Picture a surface crowded with arginines, with greasy patches between them and an acidic stretch along one edge. A binder that brings only oil leaves those positive charges unpaired, and one that brings only charge wastes the oily ground. The protein that poses this problem is GsiA, the ATP-binding protein that powers a bacterial glutathione importer. Everything here, poses and verdicts alike, is computed from predicted structures; nothing has been measured.

The target's sequence: MDNHDIGGPAQPLLIGQKLVKHFPVKGLPGKRALVRAVDGIDFSVLKGETLGVVGESGCGKSTTARVLMQLIEQDSGELIFDGQSVGSQQMSLRRYRRQVQMVFQDSYSSLNPRLTMEQSVAFGPLVHGIGRREAQARARDLMARVGLEPARFAGRYAHELSGGQRQRVNIARALAVDPRLVILDEAVSALDKSVEAQVINLLLDLKDSLNLTYVFISHDLHVVRYLSDRIMVMYLGEVVEIGPAEALFSGALHPYTRALLSSMPSMDPTQRTLRSPLSGDPPSPIDPPAGCRFHTRCPHAEPVCGQRKPRLYATAHRHAAACLMTEPGAGHSHSPADIILVKEA

The starting binder, a small helical protein of 94 residues: MLTFEDAIWELKYDLGLLLLRAFILGASPDIFESEEAIEEKMKKNSSEYKEKFKELFKEFDEEKGTDIVENGEMTFEEFADLIDWLLDLYEKRR

Co-folded model of the target and the binder:
């Protein structure tokens, strides 16, 4: 089992096109309403890249992760994996789910307490038809790769491990079927800071040595900045900005992104008193504001922001924002003149 | 071979805790409730959830012509088929 792709120029591994996922709202009298959890998002993830996904609670991060895993199917839009439509004859859902694996936030009981760590890591290969001897060999190799010496740890059970060690096993388990894409959903959030750092460095090492691609979802912006090559910023089910991590942290284009990233808690205790510049609560995802959904909370809002929906407009190489201030001819006082702003892609 | 208890534990990994709990509860995924809160509910009512899983396994047996419930265990291949079946069933019942 060898899913490595190390040749050629950087190419998209995963493309989401106009992905929509809505959920019905129970209890609203006399009205059919939908939570617009994912509401027409476009993005790509390049081979070998880490794409961070950030946003306030309820912005669509978790739903996006589950759609990308195909644990839930989008209502509309398309997923394209390595040039093939997901669910087609060329890329069946079973093949896709082997190629794309998810690491959840470690919970106290995430590993089966009746299985040894070797058995837990070997489980996926066995389900995919790999023989017992080969599955066990893969499990031991992956345990070594995640820093758990097989001679010491293969026979242990979950209760004999620390939280960080259990999460290393969870990572090994996800890698056991030789995936190309790993979705990390709050994968380090339950860990103390010193252990978190060790697991993050492990993830970076594994990405390089196994030529992996990551989608990393976290509310911890320090971790996202450290781990991510590019960041996708979500607000009320939409992508408001996507671009290189350092570009967003040094000069975000969208006012929401600026506010979100500037509110990042400092790891330095002397700076922990910084307050979020975001005002008000997020609007309802059921009936979001017209136009730019952030305009009701935006310090740069103009009437046009409530009237015209901004498109995700590229202003630089792989950096795009859905803000009328960046879109030529959009009618915002800070909008560039209606000329072609051609940037190298 | 997999016992029901082993299969239930491993389903949490493959289907995600939120989706599995929503599926067993017969409701849309609760995107506003934390995984911790949902896990606490499952722990408090573990025997009830195990019975609901047995009902699902019985439906799978009836539809696919397997004997998982009678045998009290399943093969790894049956487990893979069960995952696909559960995901399809969720889409039909949402």
């Amino acid at each position: 089992m060898d899913n490595h792709d190390i040749g050629g120029p950087a190419q998209p591994l995963l493309i989401g096109q106009k992905l929509v996922k809505h959920f019905p709202v129970k209890g609203l009298p006399g009205k059919r309403a939908l939570v617009r959890a994912v509401d027409g998002i476009d993005f790509s993830v390049l081979k070998g890249e880490t794409l961070g996904v950030v946003g306030e609670s309820g912005c669509g991060k978790s739903t996006t992760a589950r759609v990308l895993m195909q644990l839930i199917e989008q209502d509309s839009g398309e997923l394209i994996f390595d040039g093939q439509s997901v669910g087609s004859q060329q890329m069946s859902l079973r093949r896709y789910r082997r190629q794309v694996q998810m690491v959840f936030q470690d919970s106290y009981s995430s590993l089966n307490p009746r299985l040894t760590m070797e058995q837990s890591v070997a489980f996926g290969p066995l389900v995919h038809g790999i023989g017992r001897r080969e599955a066990q060999a893969r499990a031991r190799d992956l345990m070594a790769r995640v820093g758990l010496e097989p001679a010491r740890f293969a026979g242990r059970y979950a209760h004999e491990l620390s939280g960080g060690q259990r999460q290393r096993v969870n990572i090994a388990r996800a890698l056991a079927v030789d995936p190309r894409l790993v979705i990390l959903d709050e994968a380090v959030s339950a860990l103390d800071k010193s252990v978190e750092a060790q697991v993050i460095n492990l993830l970076l090492d594994l990405k390089d040595s196994l030529n992996l691609t990551y989608v990393f979802i976290s509310h911890d912006l320090h971790v996202v900045r450290y781990l991510s090559d590019r960041i996708m910023v979500m607000y009320l089910g939409e992508v408001v900005e996507i671009g290189p991590a350092e570009a967003l942290f040094s000069g975000a284009l969208h006012p929401y992104t600026r506010a979100l990233l500037s509110s990042m808690p400092s790891m330095d205790p002397t700076q922990r008193t910084l307050r979020s510049p975001l005002s008000g609560d997020p609007p309802s995802p059921i009936d979001p504001p017209a136009g730019c959904r952030f305009h009701t909370r935006c310090p740069h809002a103009e009437p046009v922001c409530g009237q015209r929906k901004p498109r995700l407009y590229a202003t630089a190489h792989r950096h795009a924002a859905a803000c009328l201030m960046t879109e030529p001819g959009a009618g915002h006082s800070h909008s560039p003149a209606d000329i072609i702003l051609v940037k190298e892609a | 071979m997999l016992t029901f208890e082993d299969a239930i534990w491993e389903l949490k990994y493959d289907l995600g805790l939120l989706l599995l709990r929503a599926f067993i509860l017969g409701a849309s995924p609760d995107i506003f409730e934390s995984e911790e809160a949902i896990e606490e509910k499952m722990k408090k009512n573990s025997s009830e959830y195990k019975e609901k899983f047995k009902e699902l396994f019985k439906e799978f047996d009836e539809e696919k012509g397997t004997d998982i419930v009678e045998n009290g265990e399943m093969t790894f291949e049956e487990f893979a088929d069960l995952i696909d079946w559960l995901l399809d069933l969720y889409e039909k019942r949402r």

In its predicted pose, the binder's helix 1 lies near the target's F123, R114 and R173, and its helix 5 runs past the target's R94 and R97 toward E73. Substitutions are tried in rounds, each on the best design so far, which I'll call the baseline.

The first round is E10D/L15A/E91L. Checked in silico, it looks like a severe binder downgrade, so the baseline stays. In helix 1, E10 packs against the target's F123 and pairs with R173, while L15 only grazes L71. In helix 5, E91 hydrogen-bonds to the backbone of the target's E73. The variant gives no pose we can trust, so its new contacts are unknown. Leucine at 91 can't make a side-chain hydrogen bond, which may contribute, but three changes came together.

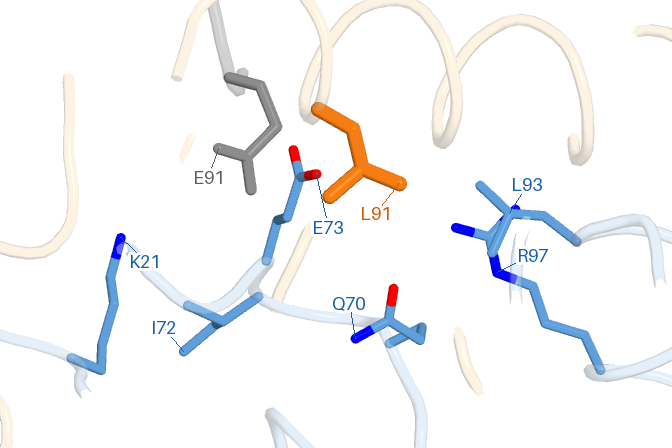
E91L in close-up, old side chain gray, new one orange, with the target's E73, I72 and R97 among the residues in blue. The close-ups each come from a single predicted structure, whose polar contacts are dashed; some don't hold up in repeat predictions, and the text doesn't count them.

Next comes E5D/P29Y/R94K. Our model estimated that this set diminished binding, and the baseline is kept. E5, in helix 1, packs on the target's R114; P29, in a loop, rests on the target's F23; R94, near the binder's tail, pairs with D75 but sits close to the like-charged K21. The predicted pose is too uncertain to read. E5D and R94K both preserve charge, so lost charge doesn't explain the result, and the old contacts don't settle it.

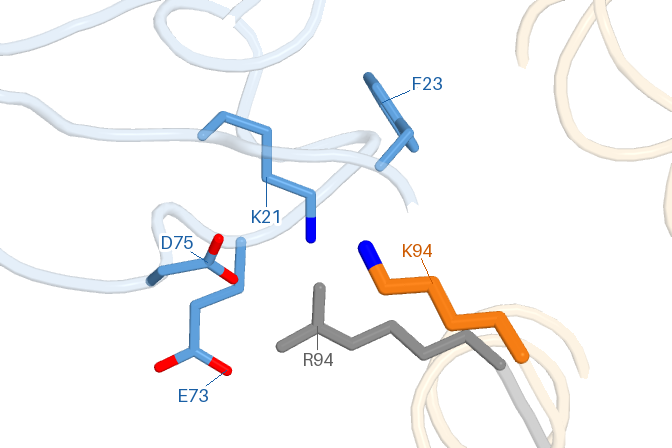
R94K, laid onto the earlier design's pose, near the target's K21 and D75.

Now F76V/E91R, both in helix 5. Modeling suggested that, upon this pair of substitutions, the binder gained a great deal of affinity for the target, and the pair becomes the new baseline. At 76, valine keeps the target's L126 and V127 but gives up F123. At 91, glutamate sat beside the like-charged E73; arginine forms a salt bridge with it, though now R97 is the like-charged neighbor. Swapping repulsion for attraction at E73 is a plausible reason, but the two changes weren't separated.

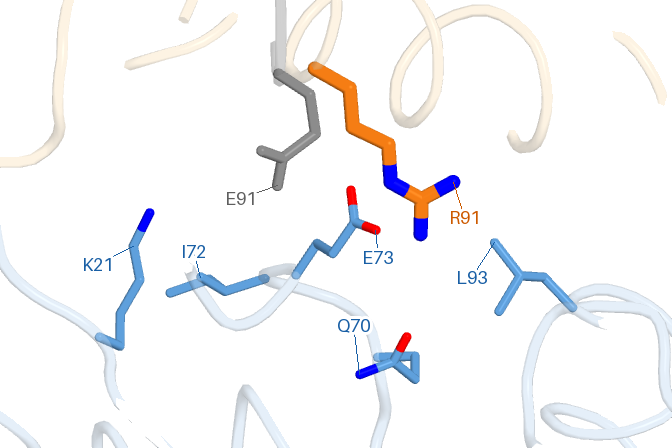
E91R beside the target's E73 and I72.

The round after that is W9E/E35P/V76Y. This variant binds the target much worse, probably, and it is dropped. W9, in helix 1, covers the target's S110, L111, N112 and P113; E35, in helix 3, pairs with R66; V76 packs on L126 and V127. No dependable pose comes back. Proline can't supply E35's charge, and glutamate can't replace tryptophan's broad aromatic surface. Either loss could matter, and the tyrosine can't be judged in this company.

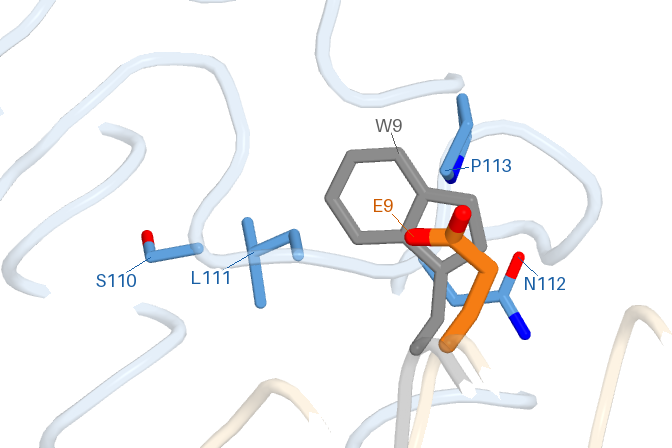
W9E at the target's S110, L111, N112 and P113.

Then S28I/E35V/D84E. Per the model, this trio probably lowers affinity for the target by a wide margin, and the baseline stands. S28, in a loop, touches the target's P24; E35 pairs with R66; D84, in helix 5, pairs with both R94 and R97. The new arrangement can't be placed reliably. Valine at 35 removes a negative charge facing an arginine, a likely cost. D84E keeps its charge, so any harm there would have to come from the longer side chain.

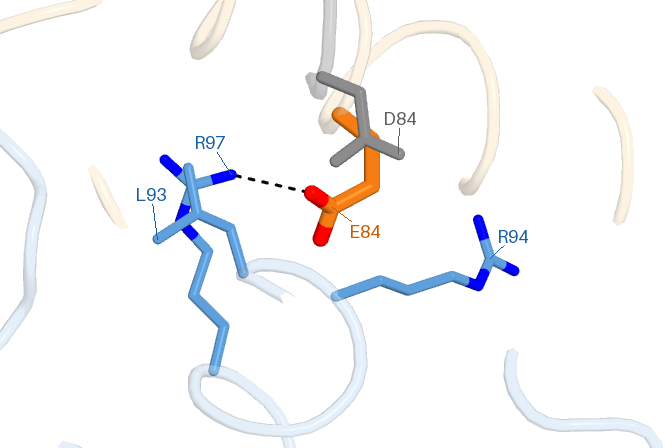
D84E facing the target's R94 and R97.

We stay in helix 5 for V76Y/A80E. Checked in silico, the pair looks like a binder upgrade and is carried forward. Tyrosine at 76 touches the target's F123 as well as L126 and V127, where valine reached only the last two. A80 had offered just a backbone hydrogen bond to R94; E80 forms salt bridges with R94 and R98 and packs on V127. More aromatic surface and a new negative charge both fit the gain, though the pair can't be split.

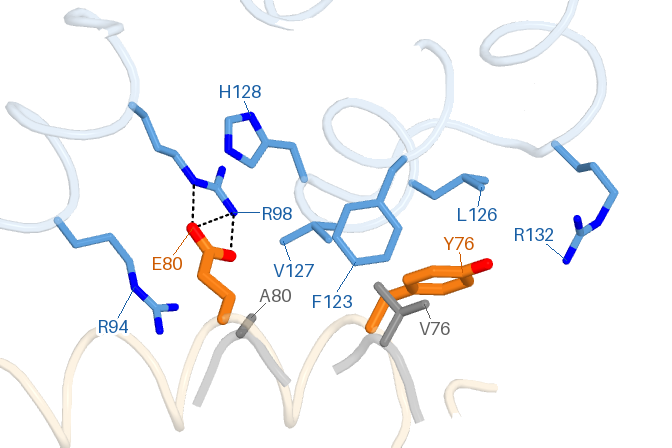
V76Y and A80E near the target's F123, V127, R94 and R98.

W9S/Y76W follows. Our model estimated that it greatly diminished binding, and the baseline is unchanged. In that baseline, W9 packs on the target's S109, L111, N112 and P113, while Y76 covers F123, L126 and V127. The variant's pose isn't confident. Serine is far too small to replace the indole, the likelier problem of the two, since tryptophan at 76 at least remains aromatic. The round doesn't prove that split.

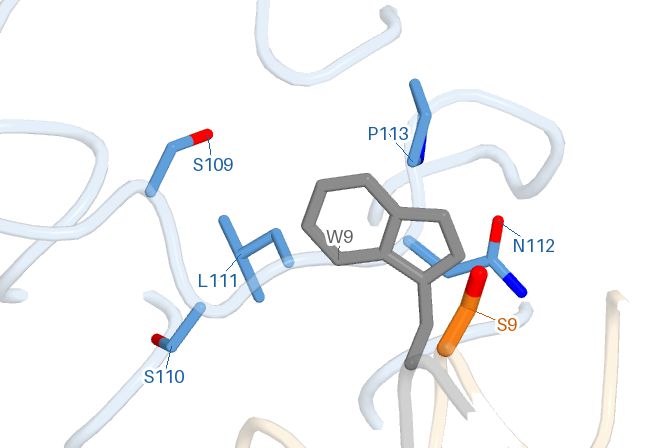
W9S at the target's S109, L111, N112 and P113.

Over to helix 3, with E35P/E36S/E39K. Modeling suggested that, upon these substitutions, the binder lost much of its affinity for the target; the baseline remains. E35 pairs with the target's R66, E36 has no lasting contact, and E39 hydrogen-bonds to S109. Where the changed residues end up is unclear. Together they strip negative charge from a helix that faces an arginine, which is a reasonable suspect, but no single change can be blamed.

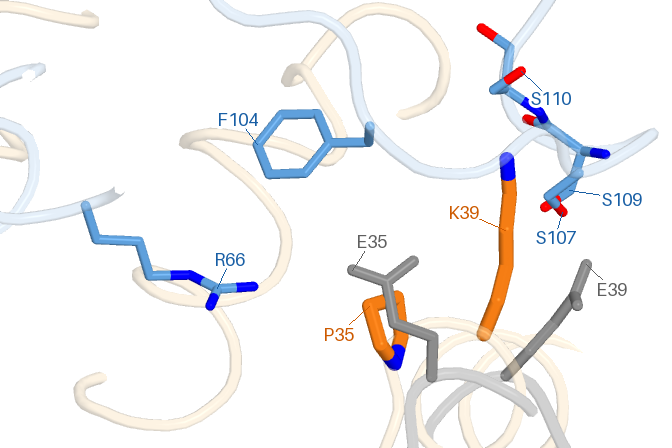
E35P and E39K, laid onto the earlier design's pose, near the target's R66 and S109.

The S28I/F79L variant binds the target worse, probably, and isn't kept. This time the pose is readable. I28 still packs on the target's P24, as serine did. In helix 5, F79 touched F123 and V127, and leucine holds only F123. Elsewhere, E10 loses its salt bridge with R173, while W9 picks up S110. Leucine's smaller, non-aromatic side chain may explain the lost V127 contact, though S28I came along too.

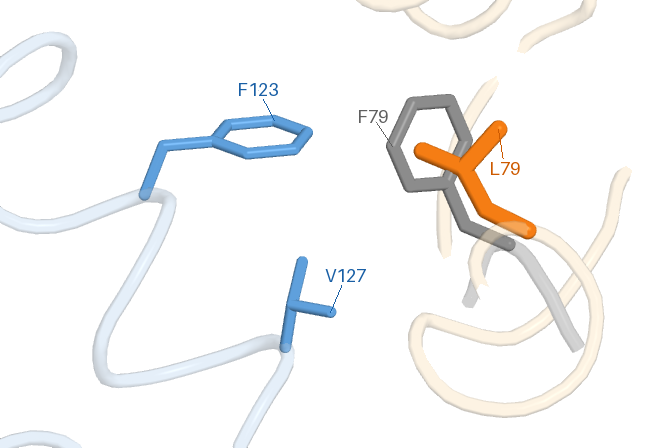
F79L against the target's F123 and V127.

For L2D/L18I/S28T, the model predicts that affinity for the target probably drops sharply, so the baseline holds. L2, in the loop at the binder's start, packs on the target's F123; L18, in helix 2, lies on R66; S28 touches P24. The variant can't be docked with confidence. Aspartate puts a charge where an oily side chain met an aromatic ring, the clearest chemical mismatch here, but the other two changes remain possible contributors.

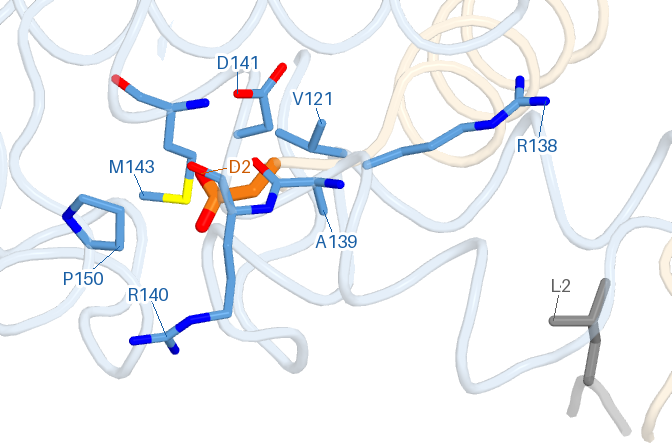
L2D, laid onto the earlier design's pose, with the target's V121, R138 and P150 among the residues drawn.

Then E10P/F32W/L87E. Checked in silico, this looks like a serious binder downgrade, and we keep what we had. E10 packs on the target's F123 and pairs with R173; F32, in a loop, packs on V35; L87, in helix 5, spans L71 and R97. The new interface is unresolved. Proline cannot replace E10's negative charge, so a lost pairing with R173 is one plausible cost among the three changes.

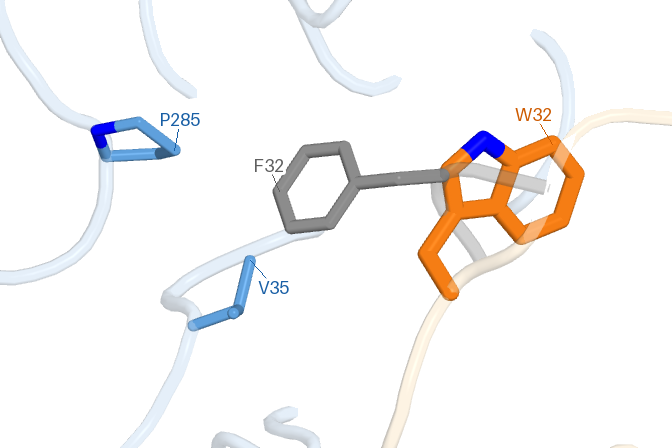
F32W, laid onto the earlier design's pose, near the target's V35 and P285.

The next set is E5L/L18I/R91N. Our model estimated that it boosted binding, and it becomes the baseline. L5 still packs on the target's R114 but gives up glutamate's salt bridge, and I18 barely meets R66. At 91, arginine paired with E73 but sat near R97; asparagine instead hydrogen-bonds to the backbone of L71 and E73, while the binder's neighboring K92 now pairs with E73. Relief from the repulsion at R97 may help. The substitutions aren't isolated.

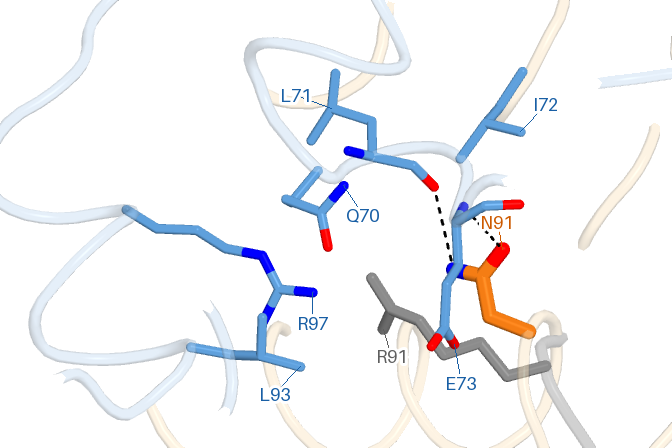
R91N near the target's L71, I72, E73 and R97.

P29L/D30W/L87I is next. Modeling suggested that, upon these changes, the binder lost a large share of its affinity for the target, so they are set aside. P29 packs on the target's F23, D30 pairs with K26 from the same loop, and L87 packs on L71 and R97. The pose is not trustworthy. Tryptophan has no charge to offer K26, a probable loss, whereas L87I stays oily and is harder to fault.

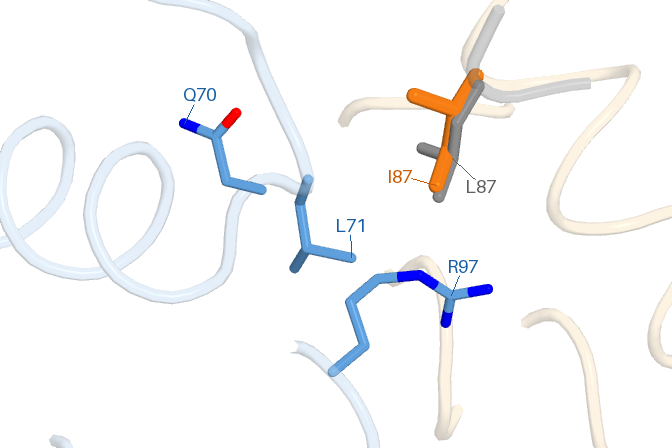
L87I at the target's L71 and R97.

With S28F/N91Y, the variant binds the target far worse, probably, and the baseline stays put. S28 only brushes the target's P24, while N91 hydrogen-bonds to the backbone of L71 and E73 and packs on I72. Again, the model can't place the complex firmly. Tyrosine is much bulkier than asparagine and may not fit that spot, but phenylalanine at 28 is also a large change, so the blame is shared.

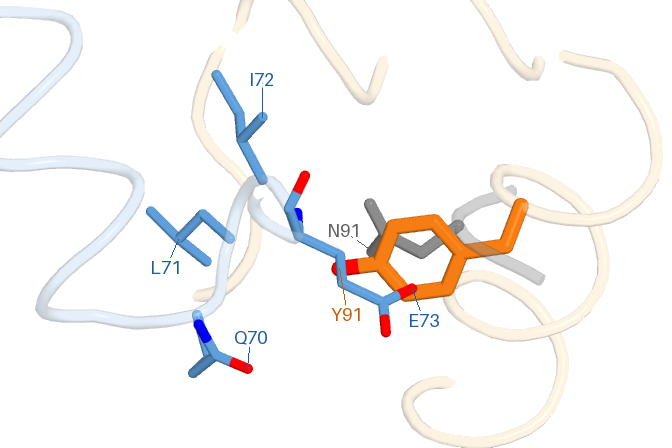
N91Y near the target's L71, I72 and E73.

Consider E39D/L87K. Per the model, the pair probably lowers affinity for the target substantially, and it goes no further. D39 loses the hydrogen bond to the target's S109. K87 keeps L71 and gains a hydrogen bond to the backbone of Q70, but no longer packs on R97. Contacts from F79, E80 and N91 thin out too. A positive lysine near R97 is a likely liability, though E39D may share in it.

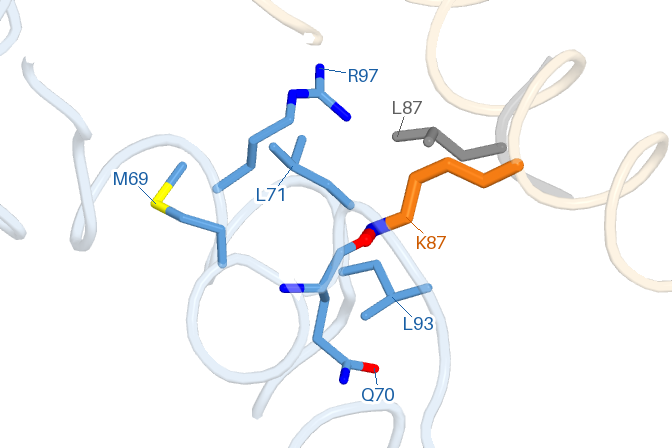
L87K near the target's Q70, L71 and R97.

Now F23L/E39K/E80D. Checked in silico, it looks like a major binder downgrade, and the baseline survives. The binder's F23 barely touched the target's L71, and leucine there touches nothing steadily. K39 trades the hydrogen bond to S109 for a faint brush with S107. D80 keeps R94 but loses R98, which fits aspartate's shorter reach. L19 and K92 also lose contacts, while Y13 and Y90 gain some, so the cause stays mixed.

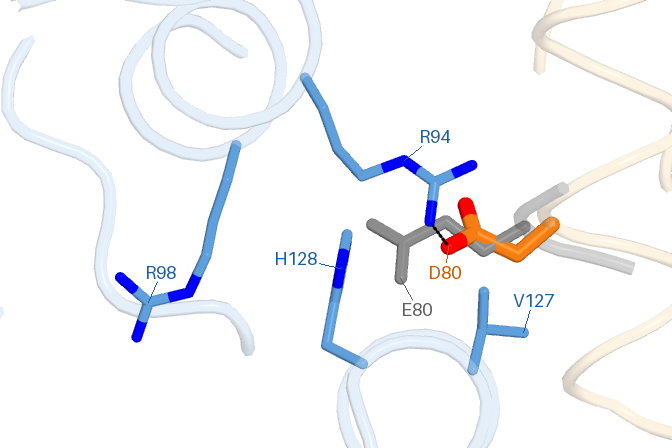
E80D facing the target's R94, R98 and V127.

Finally, E10Q/L19V/I31G. Our model estimated that this trio severely diminished binding, and it is not adopted. Q10 still packs on the target's F123 but, being neutral, loses the salt bridge with R173. V19, in helix 2, keeps I72 but drops R66 and L71. G31, in a loop, has no side chain to cover F23 and V35. Lost charge and lost oily surface both fit the result, in proportions we can't assign.

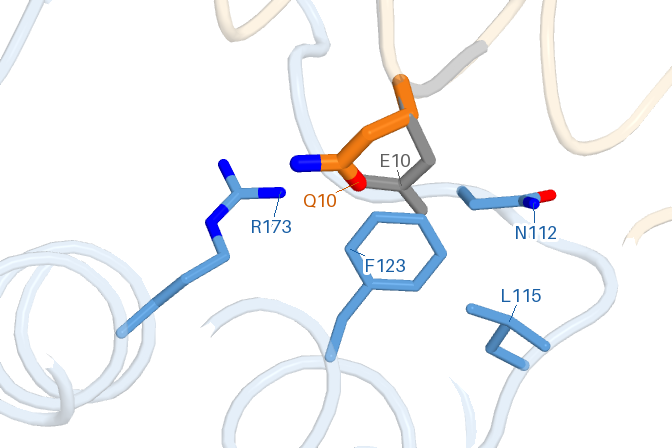
E10Q near the target's F123 and R173.

So the overall best is the design that came out of the E5L/L18I/R91N round, predicted to bind far better than the start. Against that start it carries E5L, L18I, F76Y, A80E and E91N.

The final sequence: MLTFLDAIWELKYDLGLILLRAFILGASPDIFESEEAIEEKMKKNSSEYKEKFKELFKEFDEEKGTDIVENGEMTYEEFEDLIDWLLDLYNKRR

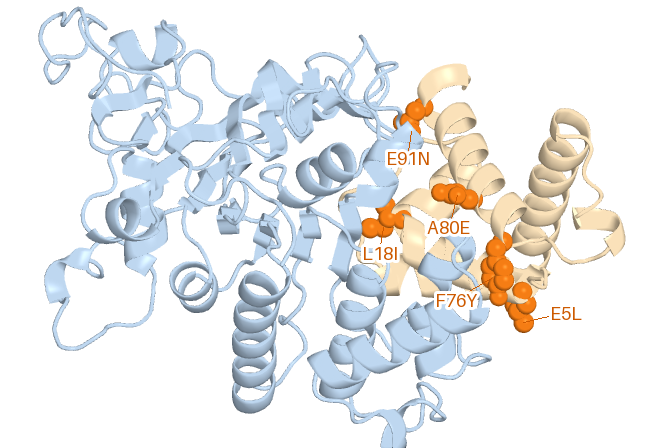
The whole final complex, target pale blue and binder pale orange, with side chains that differ from the start as orange spheres.

What does this target want? The predictions favor acids facing its arginines: E10 toward R173, E35 toward R66, and E80, D81 and D84 toward R94 and its neighbors. Every set that altered E10, E35 or D84 fared worse, even when the charge was kept, but always with other changes alongside. D81 was never tested.

Between those charges, the predictions favor oily and aromatic cover: W9 over the stretch from S109 to P113, Y76 and F79 on F123 and V127, L87 on L71 and R97, and L19 and I31 on their own patches. Position 76 is forgiving, since phenylalanine, valine and tyrosine all appear in successful designs. Position 5 doesn't need its acid, as leucine sits there in the best one.

Position 91 faces a mixed spot. Arginine and then asparagine arrived with gains, while leucine and tyrosine came in losing sets, so a polar side chain of moderate bulk looks favored, with K92 nearby to pair with E73.

What the predictions advise against is removing acids that face arginines, placing lysine at 87 beside R97, shrinking W9, or putting charge on the oily contact at L2. Position 28 calls for caution as well: every set that changed it lost, though its contact is slight and doesn't explain why. Since most of these substitutions traveled in groups, treat each lesson as a lead to test one change at a time.